A minibinder against ribosomal protein bS18-alanine N-acetyltransferase

The target is the ribosomal protein bS18-alanine N-acetyltransferase from Lachnospiraceae.

Target sequence: MEPFIKIRFMEQKDIEQVVKIEQECFSVPWSQKSFEDALLYDTYQFLVAEDENQLLGYIGIIITGTEADITNVAVYSQHRKKGIGQRLVSAALEQVQKQKVEVIFLEVRKSNEKAIRLYKKFQFYPISVRKNYYQSPIEDAIIMSADLSTRKTK

Starting binder: NLDDAAFQAGVDAFLQRAVEETVERAQAKYGSVRVSDPFKNPLVRIAFRKFMQLAESLQEAGEFSEDEGVQQAQMREIVERVIIEALGIPGLD

Predicted starting complex, target first:
Amino acid sequence: MEPFIKIRFMEQKDIEQVVKIEQECFSVPWSQKSFEDALLYDTYQFLVAEDENQLLGYIGIIITGTEADITNVAVYSQHRKKGIGQRLVSAALEQVQKQKVEVIFLEVRKSNEKAIRLYKKFQFYPISVRKNYYQSPIEDAIIMSADLSTRKTK
Amino acid sequence: NLDDAAFQAGVDAFLQRAVEETVERAQAKYGSVRVSDPFKNPLVRIAFRKFMQLAESLQEAGEFSEDEGVQQAQMREIVERVIIEALGIPGLD
């Protein structure tokens, strides 16, 4: 039996739990103030995955004109392999299509085969490489894009 | 060479400085602007992609300048537009 996971916009009340997810997932996590600042802007949008008031993960998106970038995708390690990352990406794509975004971009570690396979399911394809973009360890980033201009909206 | 790691590192370093300087200008002009260091990272990534796309397009047309001053002016213009759009501010004249 699968839990009833709700995907919704991040609110100020969520930031404390989101910071804990950040601290678990990243060596240089965003602070509470950084999320508070980002939420001031309509162009920076976050969605959270929630199960009975517990946040399981989140995704960040920034929109600039007709382009968007996925900036953050994080899921608690104990809740991974439950399709939460897939749900978050799907919801993000639906959200940006409503705002007439024509193309969406992301960066991913070259070695992160699982994430790359996930993004390809959403028709993200490699378009370039950023040499030595990631640190600790040093690694190339694959830049991927998905063309939304020919997809059905809604 | 646009694929060269040293070139890309130089572009990244310049864009980091340009974003920092442009955010400071925005904060000086608009007292409500708040941009923390982690928030600046996506702005740098977007500006880098836009500059590299421009550079690739110019190179295909035989118009890419190897003059660092020309490249830096192109990067500053891109950074300014990215920040104006991302922060929803009227402009940075």

All structures and binding effects described here are computed, not measured.

1. Under the E20R + K50R mutant, interaction with the target is predicted to be strongly disfavoured. In the starting design, our first baseline, binder Lys50 in helix 2 forms a salt bridge with target Glu67, while Glu20 in helix 1 has no consistent partner. The mutant has no reliable pose, and since arginine keeps the charge at position 50, the old contacts do not explain the loss.

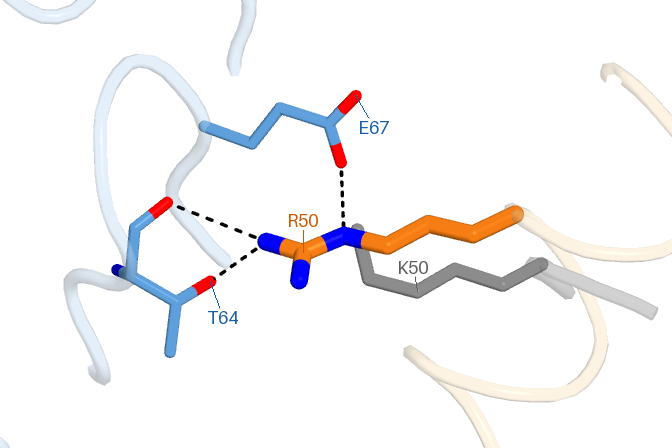
K50R beside target Thr64 and Glu67, with the old side chain gray, the new one orange and target residues blue. The close-ups each come from a single predicted structure, whose polar contacts are dashed; the text follows the consensus of the predictions, so the two can differ.

2. Grafting S36N + A86K onto the baseline greatly loosens its predicted grip. Binder loop residue Ser36 hydrogen-bonds to target Ser34, whereas Asn36 finds no lasting contact. In helix 3, Lys86 keeps alanine's backbone hydrogen bond to target Thr43 and also reaches Thr64. However, the binder shifts, losing contacts with target Tyr41 and Lys131. Either larger side chain could be unseating it.

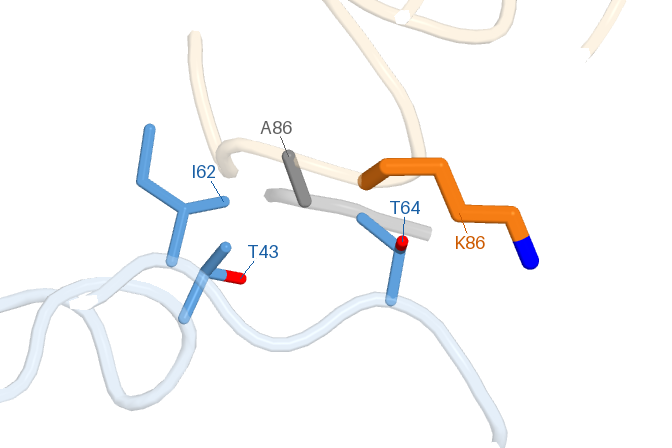
A86K with target Thr43, Ile62 and Thr64.

3. Q8E + S36T pushes predicted binding sharply downward. Binder Gln8 in helix 1 hydrogen-bonds to the backbone of target Lys131; Glu8, lacking the amide donor, only grazes that region. Thr36 trades target Ser34 for contact with Lys33 and a hydrogen bond to Asp37. Binder Pro42 gains target Ile62, but Ala5, Pro38 and Phe39 each lose a packing partner, suggesting a poorer overall fit.

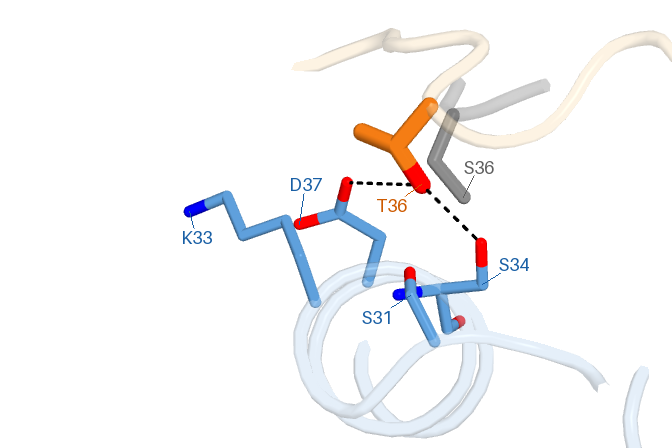
S36T with target Ser31, Lys33, Ser34 and Asp37.

4. With P38V + K50Y, the modelled interaction is heavily disfavoured. Binder Pro38 in helix 2 rests against target Trp30, and Lys50 pairs with target Glu67. Tyrosine cannot supply that salt bridge, a plausible cost, but no dependable pose emerges and the edits cannot be separated.

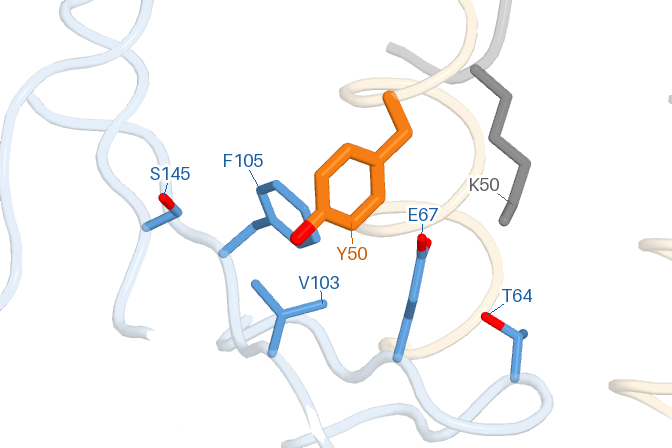
K50Y laid onto the baseline pose, near target Thr64, Glu67 and Phe105.

5. Adding E85Y + A86G weakens the computed grip severely. In the baseline's helix 3, Glu85 lies against target Thr64 and the Ala86 backbone hydrogen-bonds to target Thr43. The mutant cannot be placed with confidence. Tyrosine may crowd this edge, or glycine may fray the helix.

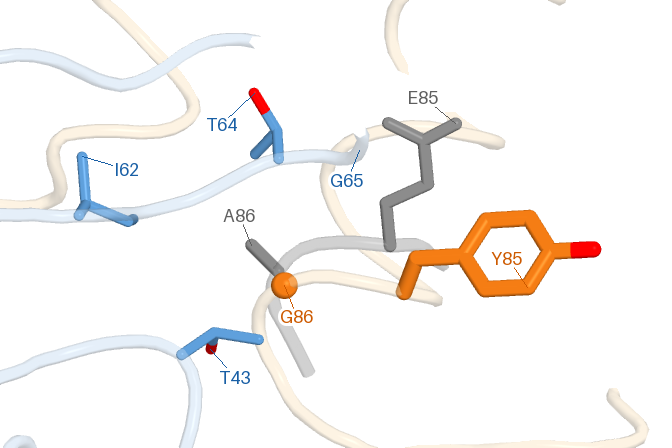
E85Y + A86G laid onto the baseline pose, with target Thr43, Ile62, Thr64 and Gly65.

6. F39L + I46L leaves predicted binding about where it is. Both sites are in the binder's helix 2. Phe39 sits among target Trp30, Ala38, Tyr41 and Tyr44; Leu39 gives up Tyr41 but adds Ser34, Asp37 and a backbone hydrogen bond to Tyr44. Leu46 touches target Thr64 in place of Ile62 and Asp69, while binder Pro42 picks up Ile62. This largely hydrophobic patch seems to accept more than one arrangement. Neither edit is kept.

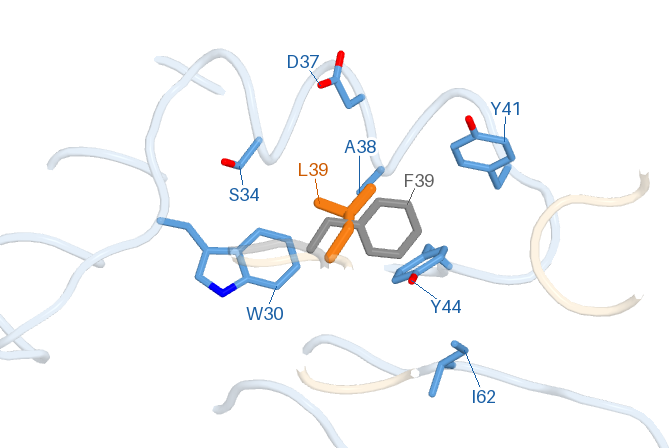
F39L among target Trp30, Ala38, Tyr41 and Tyr44.

7. Under A5V + R49A, the interaction is expected to suffer badly. Binder Ala5 in helix 1 touches target Lys131. Arg49 in helix 2 forms salt bridges with target Glu67 and Asp69 and lies against Phe105. No credible pose remains. Alanine has neither the reach nor the charge for that acidic pair, making it the likelier cause, though Val5 may contribute.

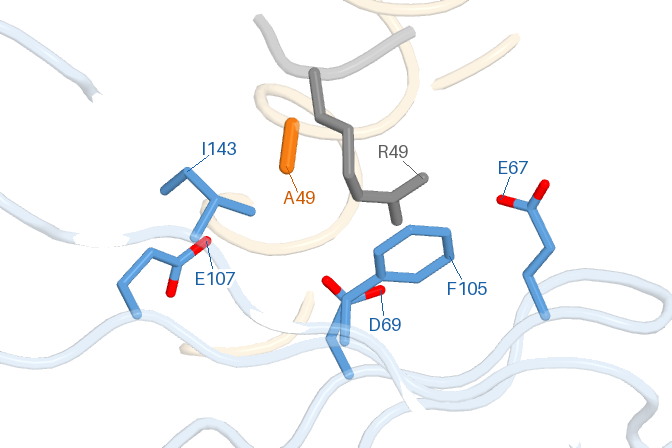
R49A laid onto the baseline pose, with target Glu67, Asp69 and Phe105.

8. Introducing Q8E + E85Y greatly slackens the predicted hold, and the binder's position becomes uncertain. The edits alter the residues that meet the target's Lys131 backbone and Thr64, respectively. Each has already appeared in a much weaker mutant, so both are suspect, but neither is isolated.

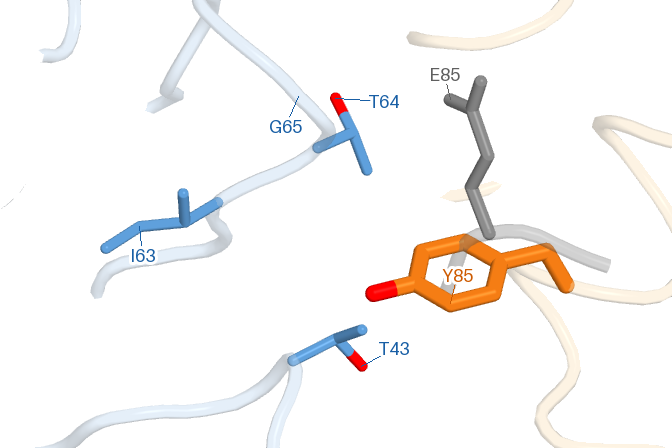
E85Y with target Thr43, Ile63, Thr64 and Gly65.

9. S36H + I46N drives computed binding far down, leaving no trustworthy pose. Histidine is much bulkier than the binder serine that bonds to target Ser34. Asparagine puts a polar amide where binder Ile46 contacts target Ile62 and Asp69, which may spoil the hydrophobic packing.

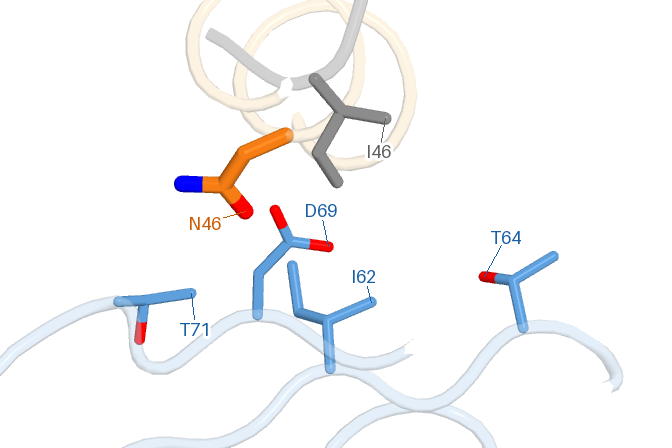
I46N with target Ile62, Thr64, Asp69 and Thr71.

10. Under K50R + E85Q, interaction with the target is predicted to be favoured. Binder Arg50 retains the salt bridge to target Glu67 and adds hydrogen bonds to the side chain and backbone of Thr64, as its several donors allow. Binder Gln85 touches Thr64 as glutamate does, but removes a negative charge facing an acidic part of the target. Either could help. Arg50 is evidently acceptable here, which casts suspicion on E20R in mutant 1. Both edits enter the baseline.

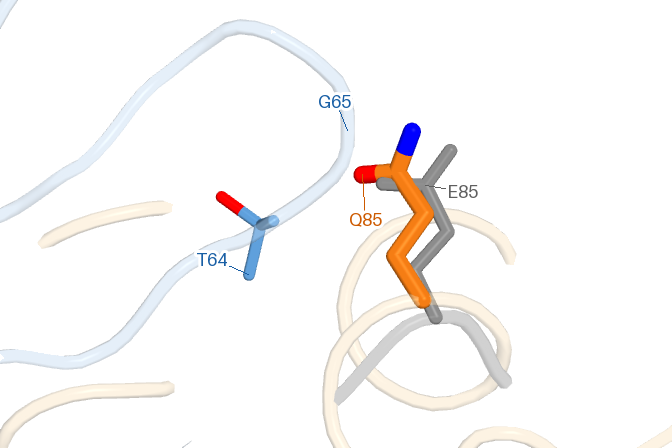
E85Q with target Thr64 and Gly65.

11. Grafting R34L + L87H onto the new baseline costs much of its predicted grip. Binder loop residue Arg34 lies along target Asp37 and Leu40, and its backbone hydrogen-bonds to Tyr41, which binder Leu87 in helix 3 also contacts. The mutant yields no reliable pose. Changing two neighbours of Tyr41 together may disturb that site, outweighing any relief from removing a positive charge near target Lys33.

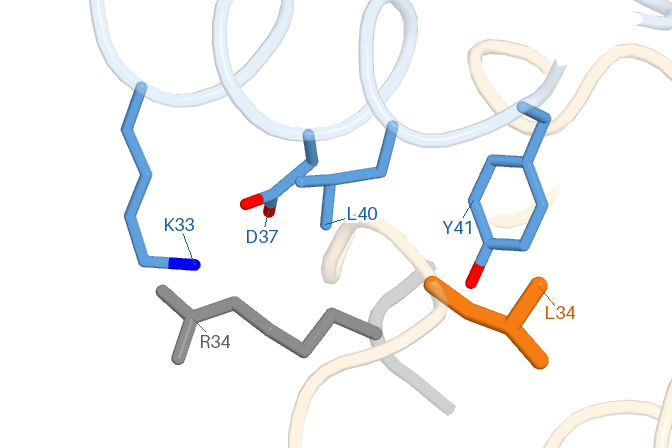
R34L laid onto the baseline pose, with target Lys33, Asp37, Leu40 and Tyr41.

12. R49F + V82N sends modelled binding steeply downward, with no convincing placement. Binder Val82 in helix 3 only brushes target Thr64, though a polar replacement could affect the binder's fold. Phenylalanine at 49 might pack against target Phe105 but, like alanine, cannot pair with Glu67 or Asp69. The lost charge is the more obvious explanation.

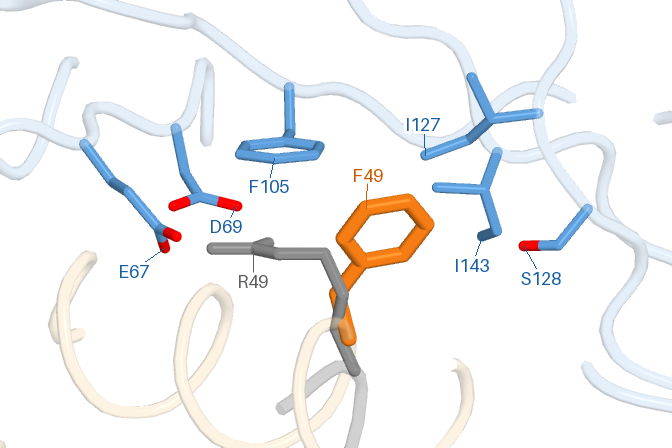
R49F laid onto the baseline pose, with target Glu67, Asp69, Phe105 and Ile143.

13. With P38D + P42V, the computed interaction is favoured. Both edits replace prolines early in the binder's helix 2. Asp38 keeps the contact with target Trp30 and adds hydrogen bonds to Ser34 and the Ser31 backbone. Pro42 touches only target Thr71, whereas Val42 also reaches Trp30 and Ile62, and binder Phe39 now meets Ile62 too. The gain may come from polar anchoring, fuller hydrophobic packing or both. The pair joins the baseline.

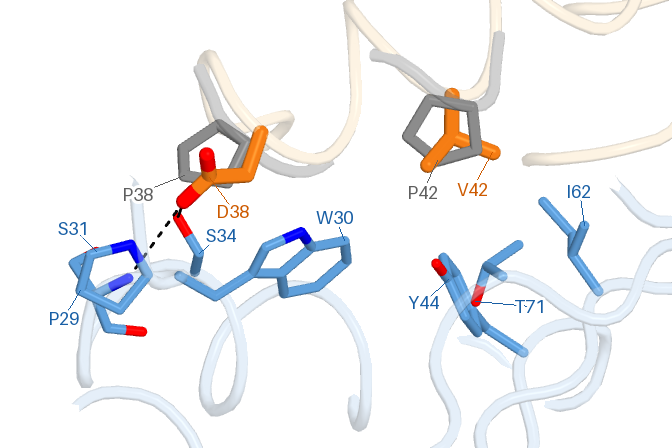
P38D + P42V with target Trp30, Ser31, Ser34, Ile62 and Thr71.

14. Adding V33A + R34N leaves the expected grip essentially unchanged. In the binder loop, Val33 only skims target Tyr41, while Ala33 takes over Arg34's contact with target Leu40 and backbone bond to Tyr41. Asn34 hydrogen-bonds to target Asp37. Binder Val35 gains Tyr41, but Phe39, Val42 and Ile46 each shed a contact, so gains and losses appear to cancel. The baseline stands.

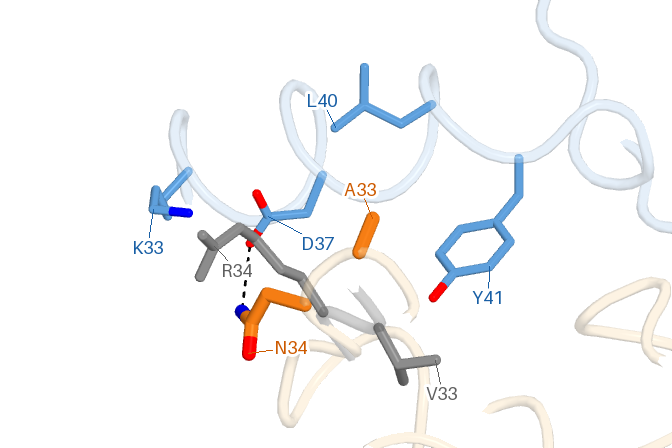
V33A + R34N with target Lys33, Asp37, Leu40 and Tyr41.

15. D3N + V42I barely moves predicted binding. Near the binder's N terminus, Asp3 has only a marginal contact with target Lys131, and Asn3 has no steady one. Ile42 meets the same target residues as valine: Trp30, Ile62 and Thr71. The extra carbon seems to fit without benefit, and the edits are dropped.

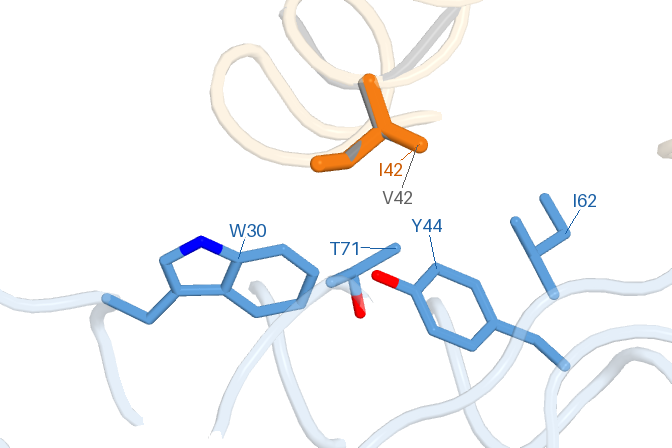
V42I with target Trp30, Tyr44, Ile62 and Thr71.

16. Under V35L + F48R, the modelled interaction is largely unaffected. In the binder loop, Leu35 firms up valine's slight contact with target Tyr41. In helix 2, Arg48 lies against target Arg130 as phenylalanine does, but brings like charges together, and binder Val42 loses target Trp30. These drawbacks may offset the added packing. Neither edit carries forward.

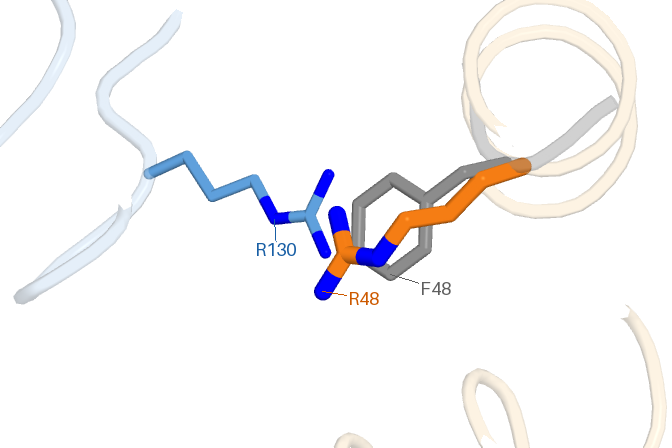
F48R beside target Arg130.

17. Grafting R45D + R49K onto the baseline makes little difference to its predicted grip. Binder Arg45 in helix 2 pairs with target Glu107 and rests on Tyr133. Asp45 sits uncomfortably near Glu107, but forms a salt bridge with target Arg130 and hydrogen-bonds to Tyr133. Binder Lys49 keeps target Asp69 and Phe105, swaps Glu67 for Glu107 and reaches Ile143. Binder Arg50 loses its hydrogen bonds to target Thr64. The charges appear to find equivalent partners, and the baseline is retained.

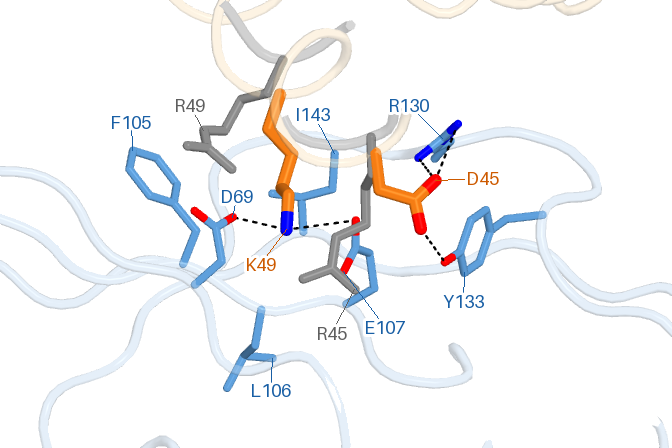
R45D + R49K with target Asp69, Phe105, Glu107, Arg130 and Tyr133.

The best design is mutant 13, carrying P38D + P42V + K50R + E85Q. It has a confident modelled interface and is predicted to bind far better than the start.

Final binder: NLDDAAFQAGVDAFLQRAVEETVERAQAKYGSVRVSDDFKNVLVRIAFRRFMQLAESLQEAGEFSEDEGVQQAQMREIVERVIIQALGIPGLD

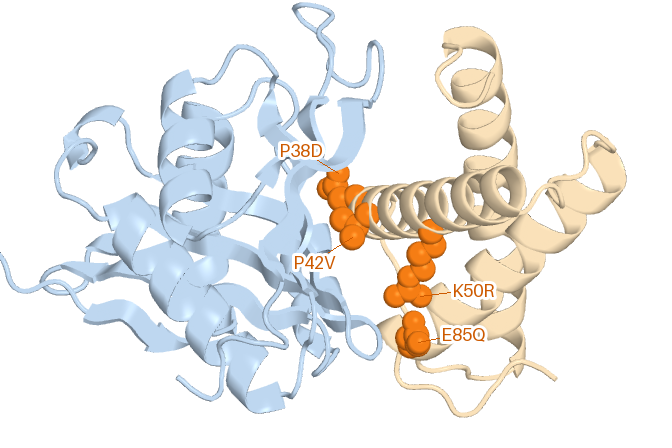
The final complex, with the target pale blue, the binder pale orange and side chains that differ from the start as orange spheres.

The predictions favour a binder whose helix 2 presents a hydrophobic group followed by a positive one. Phe39, Val42 and Ile46 cover the target patch around Trp30, Tyr44, Ile62 and Thr71, with leucine tolerated at 39 and 46 together and isoleucine at 42. Binder Arg45, Arg49 and Arg50 meet target Glu107, Asp69 and Glu67. Lysine can serve at 49, in a mutant that also reverses the charge at 45.

Around this core, the models favour small polar residues facing target Ser31 and Ser34, namely binder Ser36 and Asp38, and neutral Gln85 against target Thr64. They also preserve binder Asp12's salt bridge to target Arg130, Leu87's packing on target Tyr41, and backbone hydrogen bonds to target Tyr41 and Thr43.

The binder changes to avoid, on these predictions, are uncharged residues at 49 or 50, larger residues at 36, asparagine at 46, tyrosine at 85 and glutamate at 8. Every mutant carries two edits, so each of these single-position preferences remains an inference.